Nanobody design against a Bacteroidales N-(5'-phosphoribosyl)anthranilate isomerase

The target is N-(5'-phosphoribosyl)anthranilate isomerase from Bacteroidales, or possibly one domain of it: MNLLVKVCGMTDGENIRRVEELGVDFIGFVFYPRSPRFVYQMPDYLPRRARRIGVFVNETKETVLTYADRFELDYVQLHGKESPLYCQSLRKSHGLKVIKAFHLATPRNVAATEAYHGTCDYFLFESKTPQLGGTGRQFDWSLLHRYAGRTPFFLSGGLNAGSANAIRQFHHPQLAGIDLNSRFETTPGLKDVERLRGFLQELTQ

The starting nanobody, numbered sequentially along the chain and not by an antibody scheme: QVQLVESGGGLVQVGGSLRLSCVVSGSISSLKAIGWYRQAPGKRREMVADIFSNDAILYAGSVKGRFTISRDNAKKTSYLQMNNVKPEDTGVYYCRLGARRGYWGQGTQVTVSS

Predicted complex (target, then binder):
Amino acid sequence: MNLLVKVCGMTDGENIRRVEELGVDFIGFVFYPRSPRFVYQMPDYLPRRARRIGVFVNETKETVLTYADRFELDYVQLHGKESPLYCQSLRKSHGLKVIKAFHLATPRNVAATEAYHGTCDYFLFESKTPQLGGTGRQFDWSLLHRYAGRTPFFLSGGLNAGSANAIRQFHHPQLAGIDLNSRFETTPGLKDVERLRGFLQELTQ
Amino acid sequence: QVQLVESGGGLVQVGGSLRLSCVVSGSISSLKAIGWYRQAPGKRREMVADIFSNDAILYAGSVKGRFTISRDNAKKTSYLQMNNVKPEDTGVYYCRLGARRGYWGQGTQVTVSS
């Protein structure tokens, strides 16, 4: 399996160290104060091999750049209504790599990605998952085949330990990786390392 | 031109309290992103606390629950309230304004004695 693995929503240094030891490619930190995964304390360990991603929602460029300096971020993930020009500015004028997230529920949502061509290093596509209350429902990724752009993307939206076969069977020329978060937690901000280990082992089989 | 001057350092007993001040002067309208760093002898300078322009606050884990950072934009001053101090809190404390090439103060010494 040649997919990049992103583990997002981390807060605790020891938890970060253990997840990094699994060989994940990216570790994400949430800098949106209203999130239950918001980072309000500097972890006593930050990734040394995995790339560091900061997640923001409609923040000022100054705040984004300050967090990028303090955490030595490699990427910023923009999860709000940030414009193509905002994305391009961070990427070209300030040297940050940029991920823009999109909620994909309709073909119009897919079409909206066209305005971001050339402005981002990755997209992140979240599909709505009705009734996620622990049922383990399969995601319908058919809408993603409508995406005909050149920007590589992360598949996101409620991926869980049972998703390995669906991920292996999903093919898209721009699929770069997967985003793992809440379905791999013991509590918000703390990842279940053994659940992640088992899933990653299954994914590579 | 922007200048930062720390004050309030000194000798404090283990378990005691100390309040540091950082007064910012020059061509600045507000203390957007301002923070406190410290350096013990032979160690690298480390972050202690930051306030971001969106008012979010970040603390080092080593000062969790013991230190409180604040700012007063009208006085262009940041404060670091240090409670229940420990020997490892000994060092020179610096305030920092901004990111990347931001501005730094000259520092104020804090020495925690047993």
């Amino acid at each position: 399996m040649n997919l990049l693995v992103k583990v997002c929503g981390m807060t605790d240094g020891e938890n970060i160290r253990r997840v990094e030891e699994l060989g994940v490619d990216f570790i994400g930190f949430v800098f949106y104060p209203r999130s239950p995964r918001f980072v309000y304390q500097m972890p006593d360990y930050l990734p040394r091999r995995a790339r560091r991603i900061g997640v923001f929602v409609n923040e000022t460029k100054e705040t984004v750049l300050t967090y990028a300096d303090r955490f030595e971020l490699d990427y910023v993930q923009l999860h709000g209504k940030e414009s193509p020009l905002y994305c391009q500015s961070l990427r070209k004028s300030h040297g940050l790599k940029v991920i823009k997230a999109f909620h994909l529920a309709t073909p119009r949502n897919v079409a909206a990605t066209e305005a971001y061509h050339g402005t981002c290093d990755y997209f992140l596509f979240e599909s709505k998952t009705p009734q996620l209350g622990g049922t383990g429902r399969q995601f319908d990724w058919s809408l993603l085949h409508r995406y005909a752009g050149r920007t590589p993307f992360f598949l996101s939206g409620g991926l869980n330990a049972g998703s390995a076969n669906a991920i292996r069977q999903f093919h898209h020329p721009q699929l770069a990786g997967i985003d793992l978060n809440s379905r791999f937690e013991t509590t918000p901000g703390l990842k279940d390392v053994e659940r992640l280990r088992g899933f990653l082992q299954e994914l590579t089989q | 031109q922007v200048q930062l001057v720390e004050s309030g350092g000194g000798l404090v007993q283990v378990g005691g309290s100390l309040r540091l001040s950082c007064v910012v002067s020059g061509s600045i309208s507000s203390l957007k992103a301002i923070g406190w760093y410290r350096q013990a002898p032979g160690k690298r300078r480390e972050m202690v606390a930051d306030i971001f322009s969106n008012d979010a606050i970040l603390y080092a884990g080593s000062v969790k629950g013991r230190f409180t950072i604040s700012r007063d934009n009208a006085k262009k001053t940041s404060y670091l309230q240090m409670n229940n101090v420990k020997p490892e809190d000994t060092g020179v404390y610096y305030c920092r304004l901004g990111a990347r090439r931001g501005y730094w103060g000259q520092g104020t010494q804090v020495t925690v004695s047993s």

Every structure and binding outcome here is a computer prediction, not an assay result.

The first step is A56N + R100K, and with it the binder forms a stronger predicted interaction than the starting design. In CDR2, A56 only grazes the target's F38 and Y67, whereas asparagine rests against F38 and hydrogen-bonds to Y67. In CDR3, R100 is marginally in touch with the target's D69 and H94, and lysine only with D69. The new amide looks like the more probable source of the gain, but the replacements come together, so neither can take the credit. Both carry forward into the best design so far.

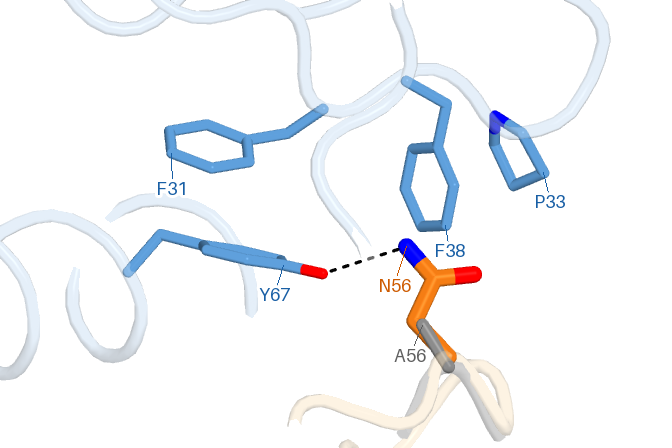
A56N beside the target's F31, P33, F38 and Y67, with the old side chain in gray, the new one in orange and target residues in blue. Here and below, any dashes link polar atoms that lie close in one sampled model; the discussion ignores those that don't recur across predictions.

Next is F52L, which ranks far lower for predicted binding than the best design so far. The CDR2 phenylalanine lies against the target's T66, Y67 and R70, and leucine reaches only T66 and Y67. Its neighbors rearrange too: the binder's S53 moves its hydrogen bond from target T63 to T66, and N54 loses its bond to target E59. My reading is that the flat ring fits this helical surface in a way that also positions the loop.

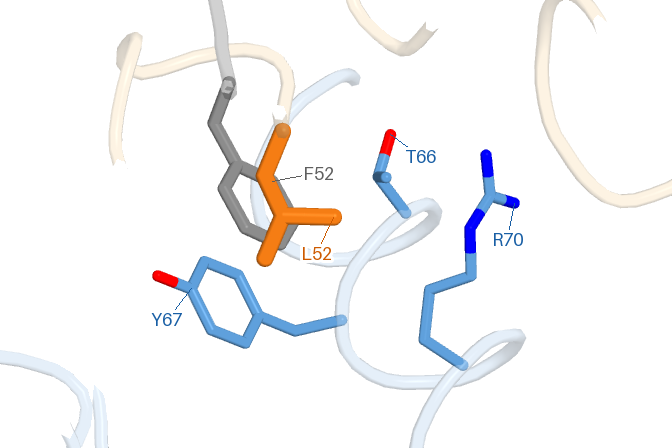
F52L with the target's T66, Y67 and R70.

Variant F52W + G98A behaves in the model as a badly compromised binder, and it cannot be placed on the target with confidence. The replacements affect the ring that covers target T66, Y67 and R70, and the CDR3 glycine whose backbone hydrogen-bonds to R70. Either could crowd the site, but there are no reliable new contacts to check.

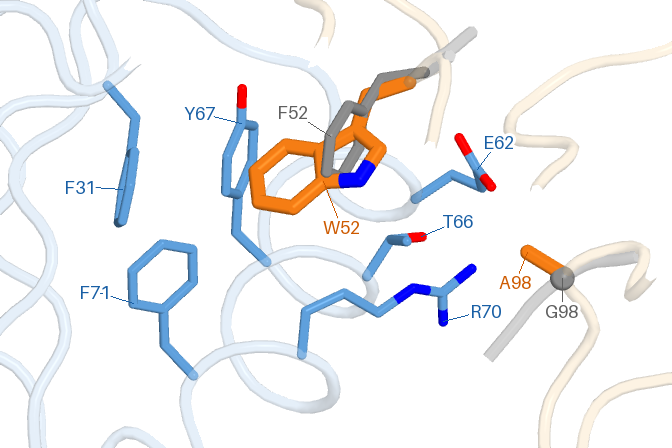
F52W + G98A laid onto the earlier design's pose, near the target's E62, T66, Y67, R70 and F71.

With N54Y, predicted affinity drops sharply. The CDR2 asparagine sits against the target's E59 and hydrogen-bonds to it, while tyrosine merely brushes E59 and T60. The binder's A33 and A99 also lose contact with target T66 and D69, respectively. A short amide seems to meet this carboxylate at a distance that a long aromatic side chain cannot match.

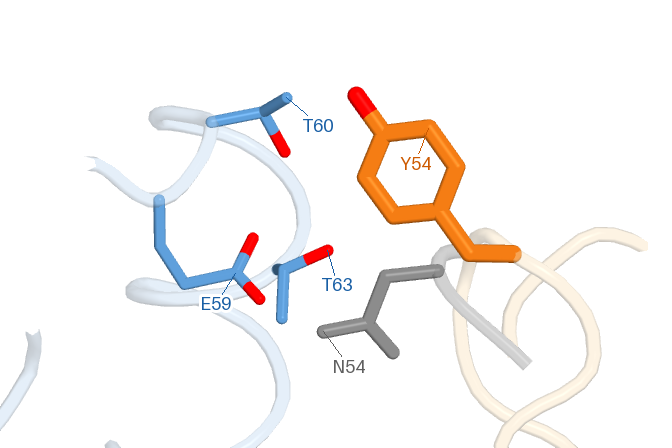
N54Y with the target's E59, T60 and T63.

I'd call L58E a heavy loser for predicted binding. The CDR2 leucine nestles among the target's Y40, Q41, M42 and F71. With glutamate the nanobody docks differently, and E58 forms a salt bridge with target K97 and a hydrogen bond with Y122, while sitting near the like-charged D121. Burying a charge in the original, largely hydrophobic patch is probably too costly, and the new polar contacts do not compensate.

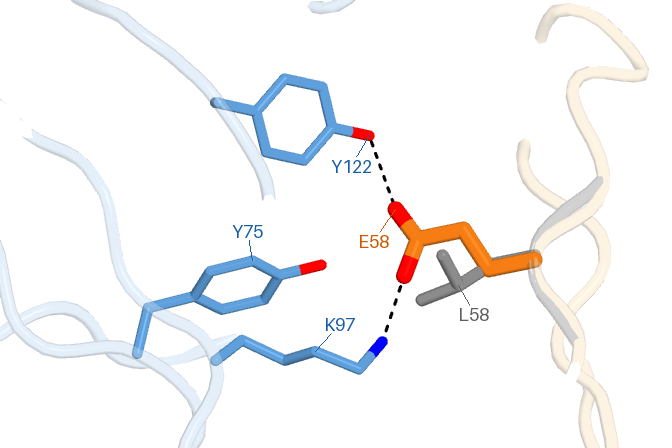
L58E with the old binder laid onto the new pose, near the target's Y75, K97 and Y122.

The N56Y variant is expected to bind far less avidly than the best design so far. Tyrosine stays against the target's F38 but trades the hydrogen bond to Y67 for one to the backbone of target Y40, which the binder's K64 now bonds to as well. Despite these additions, the site appears to prefer a compact amide directed at Y67.

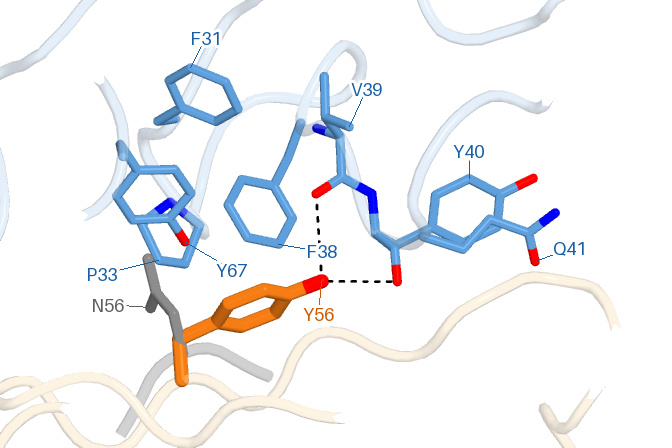
N56Y among the target's P33, F38, Y40 and Y67.

Carrying S53N + Y59D, the binder forms a weaker predicted interaction than the best design so far. In CDR2, S53 hydrogen-bonds to the target's T63, and asparagine leans on E62 instead. D59 retains the tyrosine's backbone-to-backbone bonds with target Y40 and M42, though the binder's K64 leaves target Q41. The missing T63 bond or the added negative charge could be responsible, and this step cannot separate them.

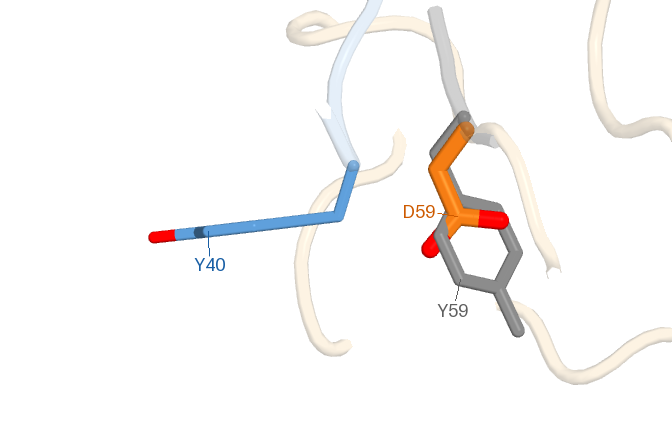
Y59D next to the target's Y40.

Against the best design so far, N54R + R96H ranks far lower for predicted binding, and the model finds no dependable docking for it. N54 is the partner of target E59, and R96 in CDR3 forms a salt bridge with target D69 while lying against R70. Arginine might look attractive opposite a glutamate, but it is much longer than asparagine, and histidine is shorter than arginine and mostly uncharged. Either mismatch could matter.

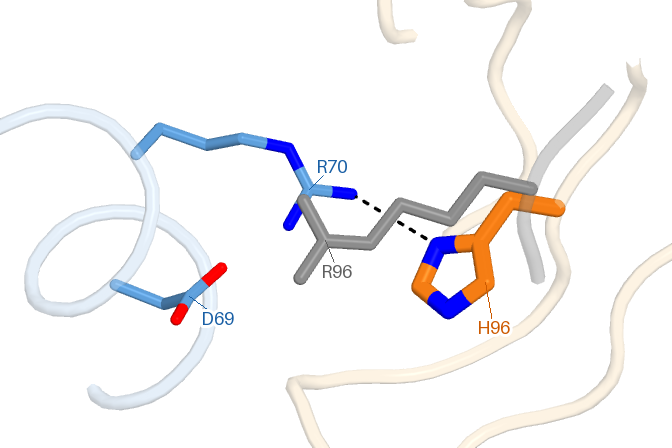
R96H with the target's D69 and R70.

Variant N56G + R96E comes out as a severely compromised binder in the prediction. Glycine gives up the hydrogen bond to target Y67 and only skims P33, F38 and Y67. E96 forms a salt bridge with target R70 in place of the arginine's bridge to D69, and the binder's G98 loses its backbone bond to R70. Pairing with R70 looks sensible on paper, but it does not rescue this combination.

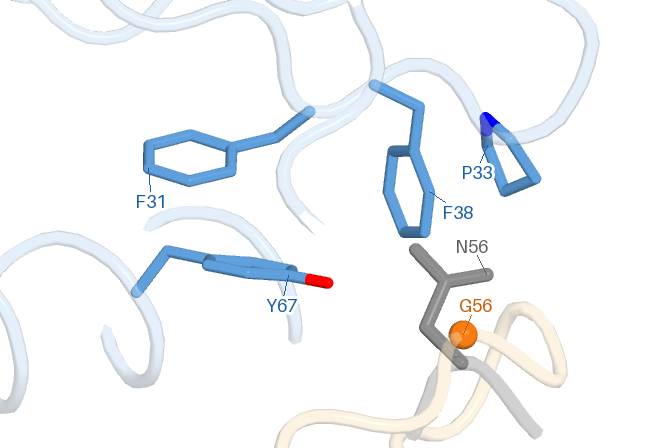
N56G with the target's F31, P33, F38 and Y67.

For G98S, predicted affinity falls steeply. Serine still hydrogen-bonds to the target's R70, though no longer through the backbone as glycine does. Meanwhile the binder's A33 comes off target T66, S53 loses T63 and A99 loses D69. Such scattered losses suggest that even a small side chain here changes how the nanobody seats on the helix.

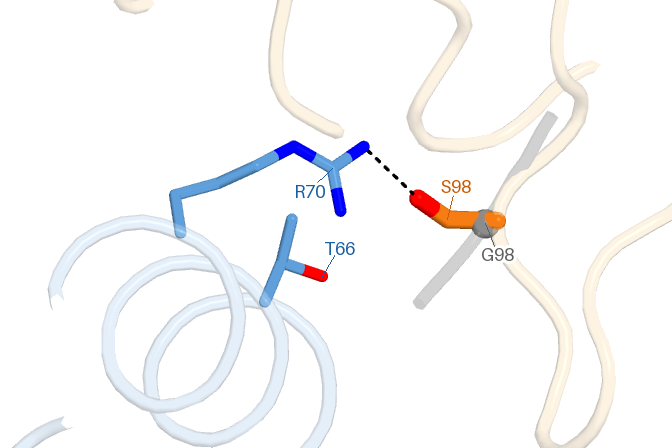
G98S with the target's T66 and R70.

I'd call F52L + Y59K a big loser for computed binding. Leucine again reaches target T66 and Y67 but not R70, with the same rearrangement of the binder's S53 and N54. K59 keeps the backbone bond to target M42 but drops the one to Y40. Since F52L alone is already very damaging, this says little about the lysine.

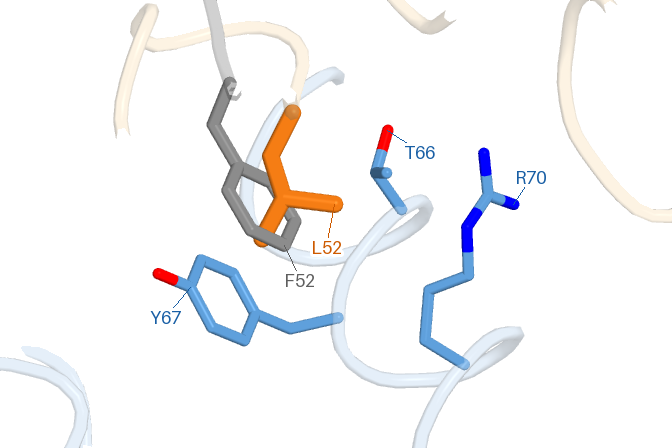
F52L, here made alongside Y59K, with the target's T66, Y67 and R70.

The Y59S variant is predicted to bind more avidly than the best design so far. Serine makes the same backbone-to-backbone bonds with target Y40 and M42 as tyrosine, so that pairing does not need the ring. The binder's F52 loses contact with target R70, and K64 with Q41, so the contacts do not explain the gain. They do suggest that F52L's trouble goes beyond losing R70. Y59S joins A56N + R100K in the best design so far.

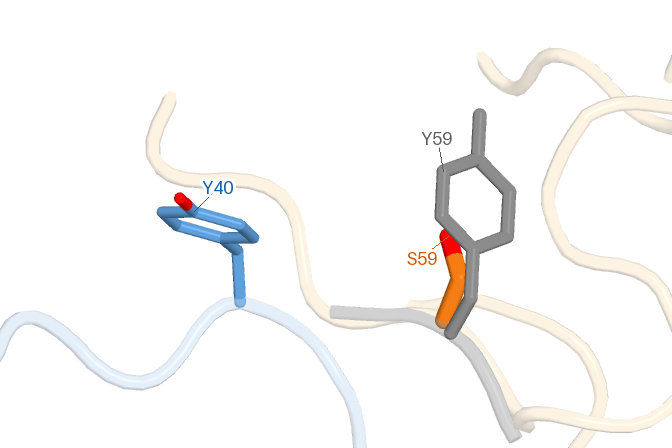
Y59S next to the target's Y40.

With L31H + F52P, the modelled interaction is much weaker than that of the best design so far. The pose shifts, and CDR1 position 31 goes from grazing target E62 to lying against L65, with a backbone bond to T66. Proline keeps the phenylalanine's contact with target T66 but loses Y67. The binder's K32 swaps target E62 for a salt bridge with D69, and framework Y37 loses its hydrogen bond to target R70. Losing the ring is a plausible cause, though the histidine may contribute.

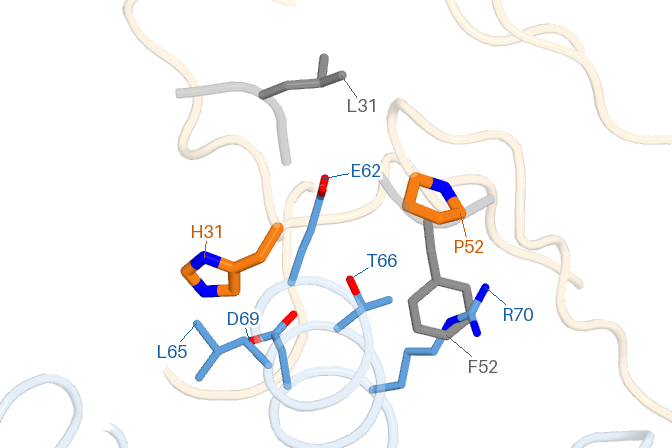
L31H + F52P with the old binder laid onto the new pose, near the target's E62, L65, T66, D69 and R70.

Compared with the best design so far, N56D ranks far lower for predicted binding, with no trustworthy placement on the target. At this point N56 rests on the target's P33 and F38 and hydrogen-bonds to Y67. Aspartate has almost the same shape, so the likely problem is a negative charge against these rings, or the loss of the amide's hydrogen-bond donor.

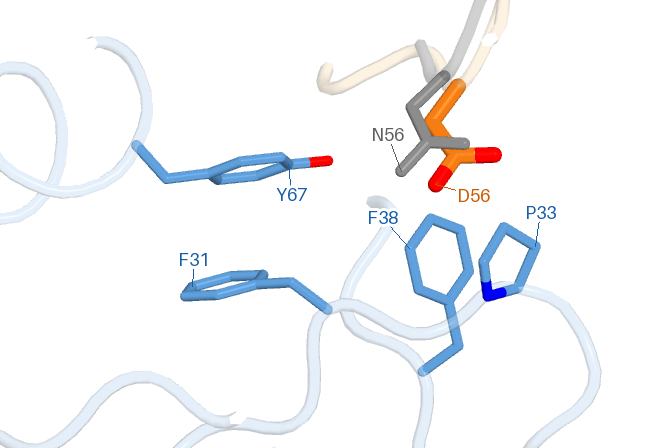
N56D laid onto the earlier design's pose, near the target's F31, P33, F38 and Y67.

Variant G98K is modelled as a greatly compromised binder. The backbone bond to target R70 disappears, and lysine makes only glancing contact with T66. The binder's R96 comes off R70, S53 loses target T63 and L58 loses target Y40. As with serine, a side chain here seems to unsettle much of the interface.

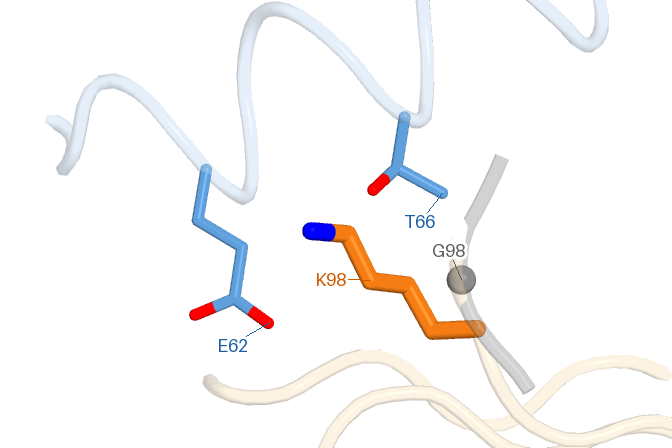
G98K with the target's E62 and T66.

Predicted affinity decreases greatly with N56Q + K100R. Glutamine preserves the contacts with target P33 and F38 and the hydrogen bond to Y67. In the best design so far, K100 has a backbone bond to target D69, whereas the restored arginine bonds to the backbone of target H94. The binder's N54 also stops resting against target E59. The longer amide may displace CDR2, or the D69 bond may matter, but the contacts do not settle it.

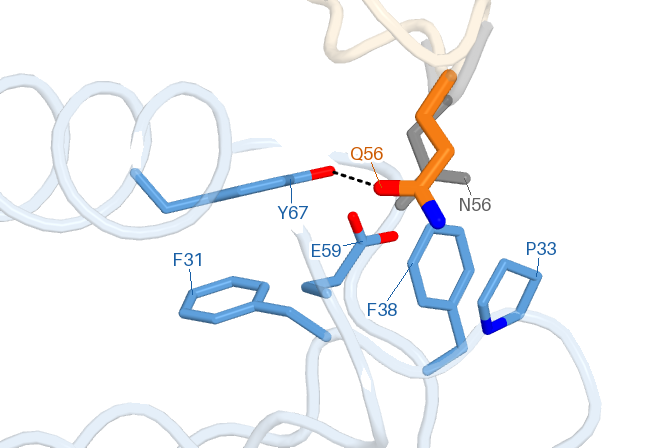
N56Q among the target's P33, F38, E59 and Y67.

I'd call L31H + G98V a major loser for predicted binding. Histidine, like leucine, hardly reaches target E62. Valine presses against target T66 but lacks the glycine's backbone bond to R70, and the binder's R96 and A99 lose their close contacts with target R70 and D69, respectively. The serine and lysine results make me suspect position 98, although valine is not tested alone.

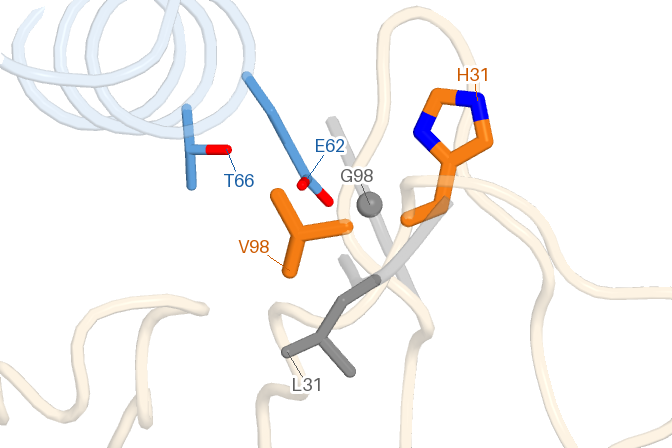
L31H + G98V with the target's E62 and T66.

The I57N variant is expected to bind less avidly than the best design so far. This CDR2 position is peripheral: isoleucine just brushes target Y40, and asparagine just brushes F38 and Y40. The binder's F52 even regains its contact with target R70. The contacts do not account for the loss, though isoleucine may help hold the local strand shape.

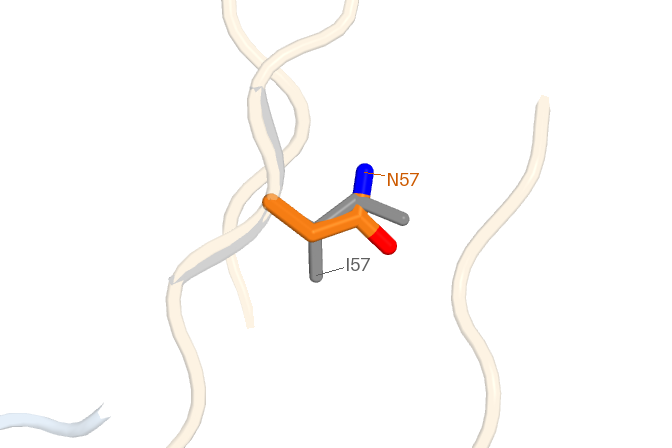
I57N, with no target residue close enough to be drawn.

The best design overall carries A56N + Y59S + R100K. Its predicted binding is far better than that of the start, and its interface is modelled with confidence: QVQLVESGGGLVQVGGSLRLSCVVSGSISSLKAIGWYRQAPGKRREMVADIFSNDNILSAGSVKGRFTISRDNAKKTSYLQMNNVKPEDTGVYYCRLGAKRGYWGQGTQVTVSS

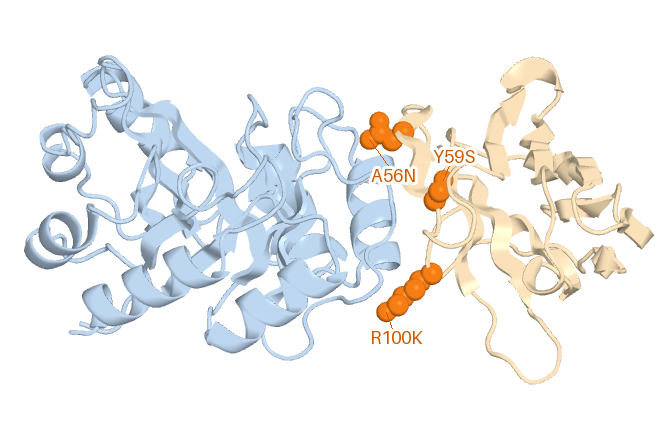
The whole final complex, with the target in pale blue, the binder in pale orange and the side chains that differ from the start as orange spheres.

The predictions favor a binder that fits closely along the target's helical stretch from E62 to F71 and the loop from F38 to M42. On the helix, they favor phenylalanine at binder position 52 over T66 and Y67, and glycine at 98 with its backbone bonded to R70. The binder's Y37 and D50 also engage R70, R96 and the K100 backbone engage D69, and K32 pairs with E62, though none of these is tested by a lone replacement.

Along CDR2, the predictions favor small, neutral polar side chains: S53 toward target T63, N54 toward E59, and N56 against P33, F38 and Y67. They favor hydrophobic leucine at 58 among target Y40, Q41, M42 and F71, with isoleucine kept at 57. Position 59 binds target Y40 and M42 through its backbone, and serine does best of the residues tried there.

The predictions argue against replacing the F52 ring, adding a side chain at 98, putting a bulky aromatic at 54 or 56, or placing a negative charge at 56 or 58. A new hydrogen bond or salt bridge is not enough in these models when it comes at the expense of the existing fit.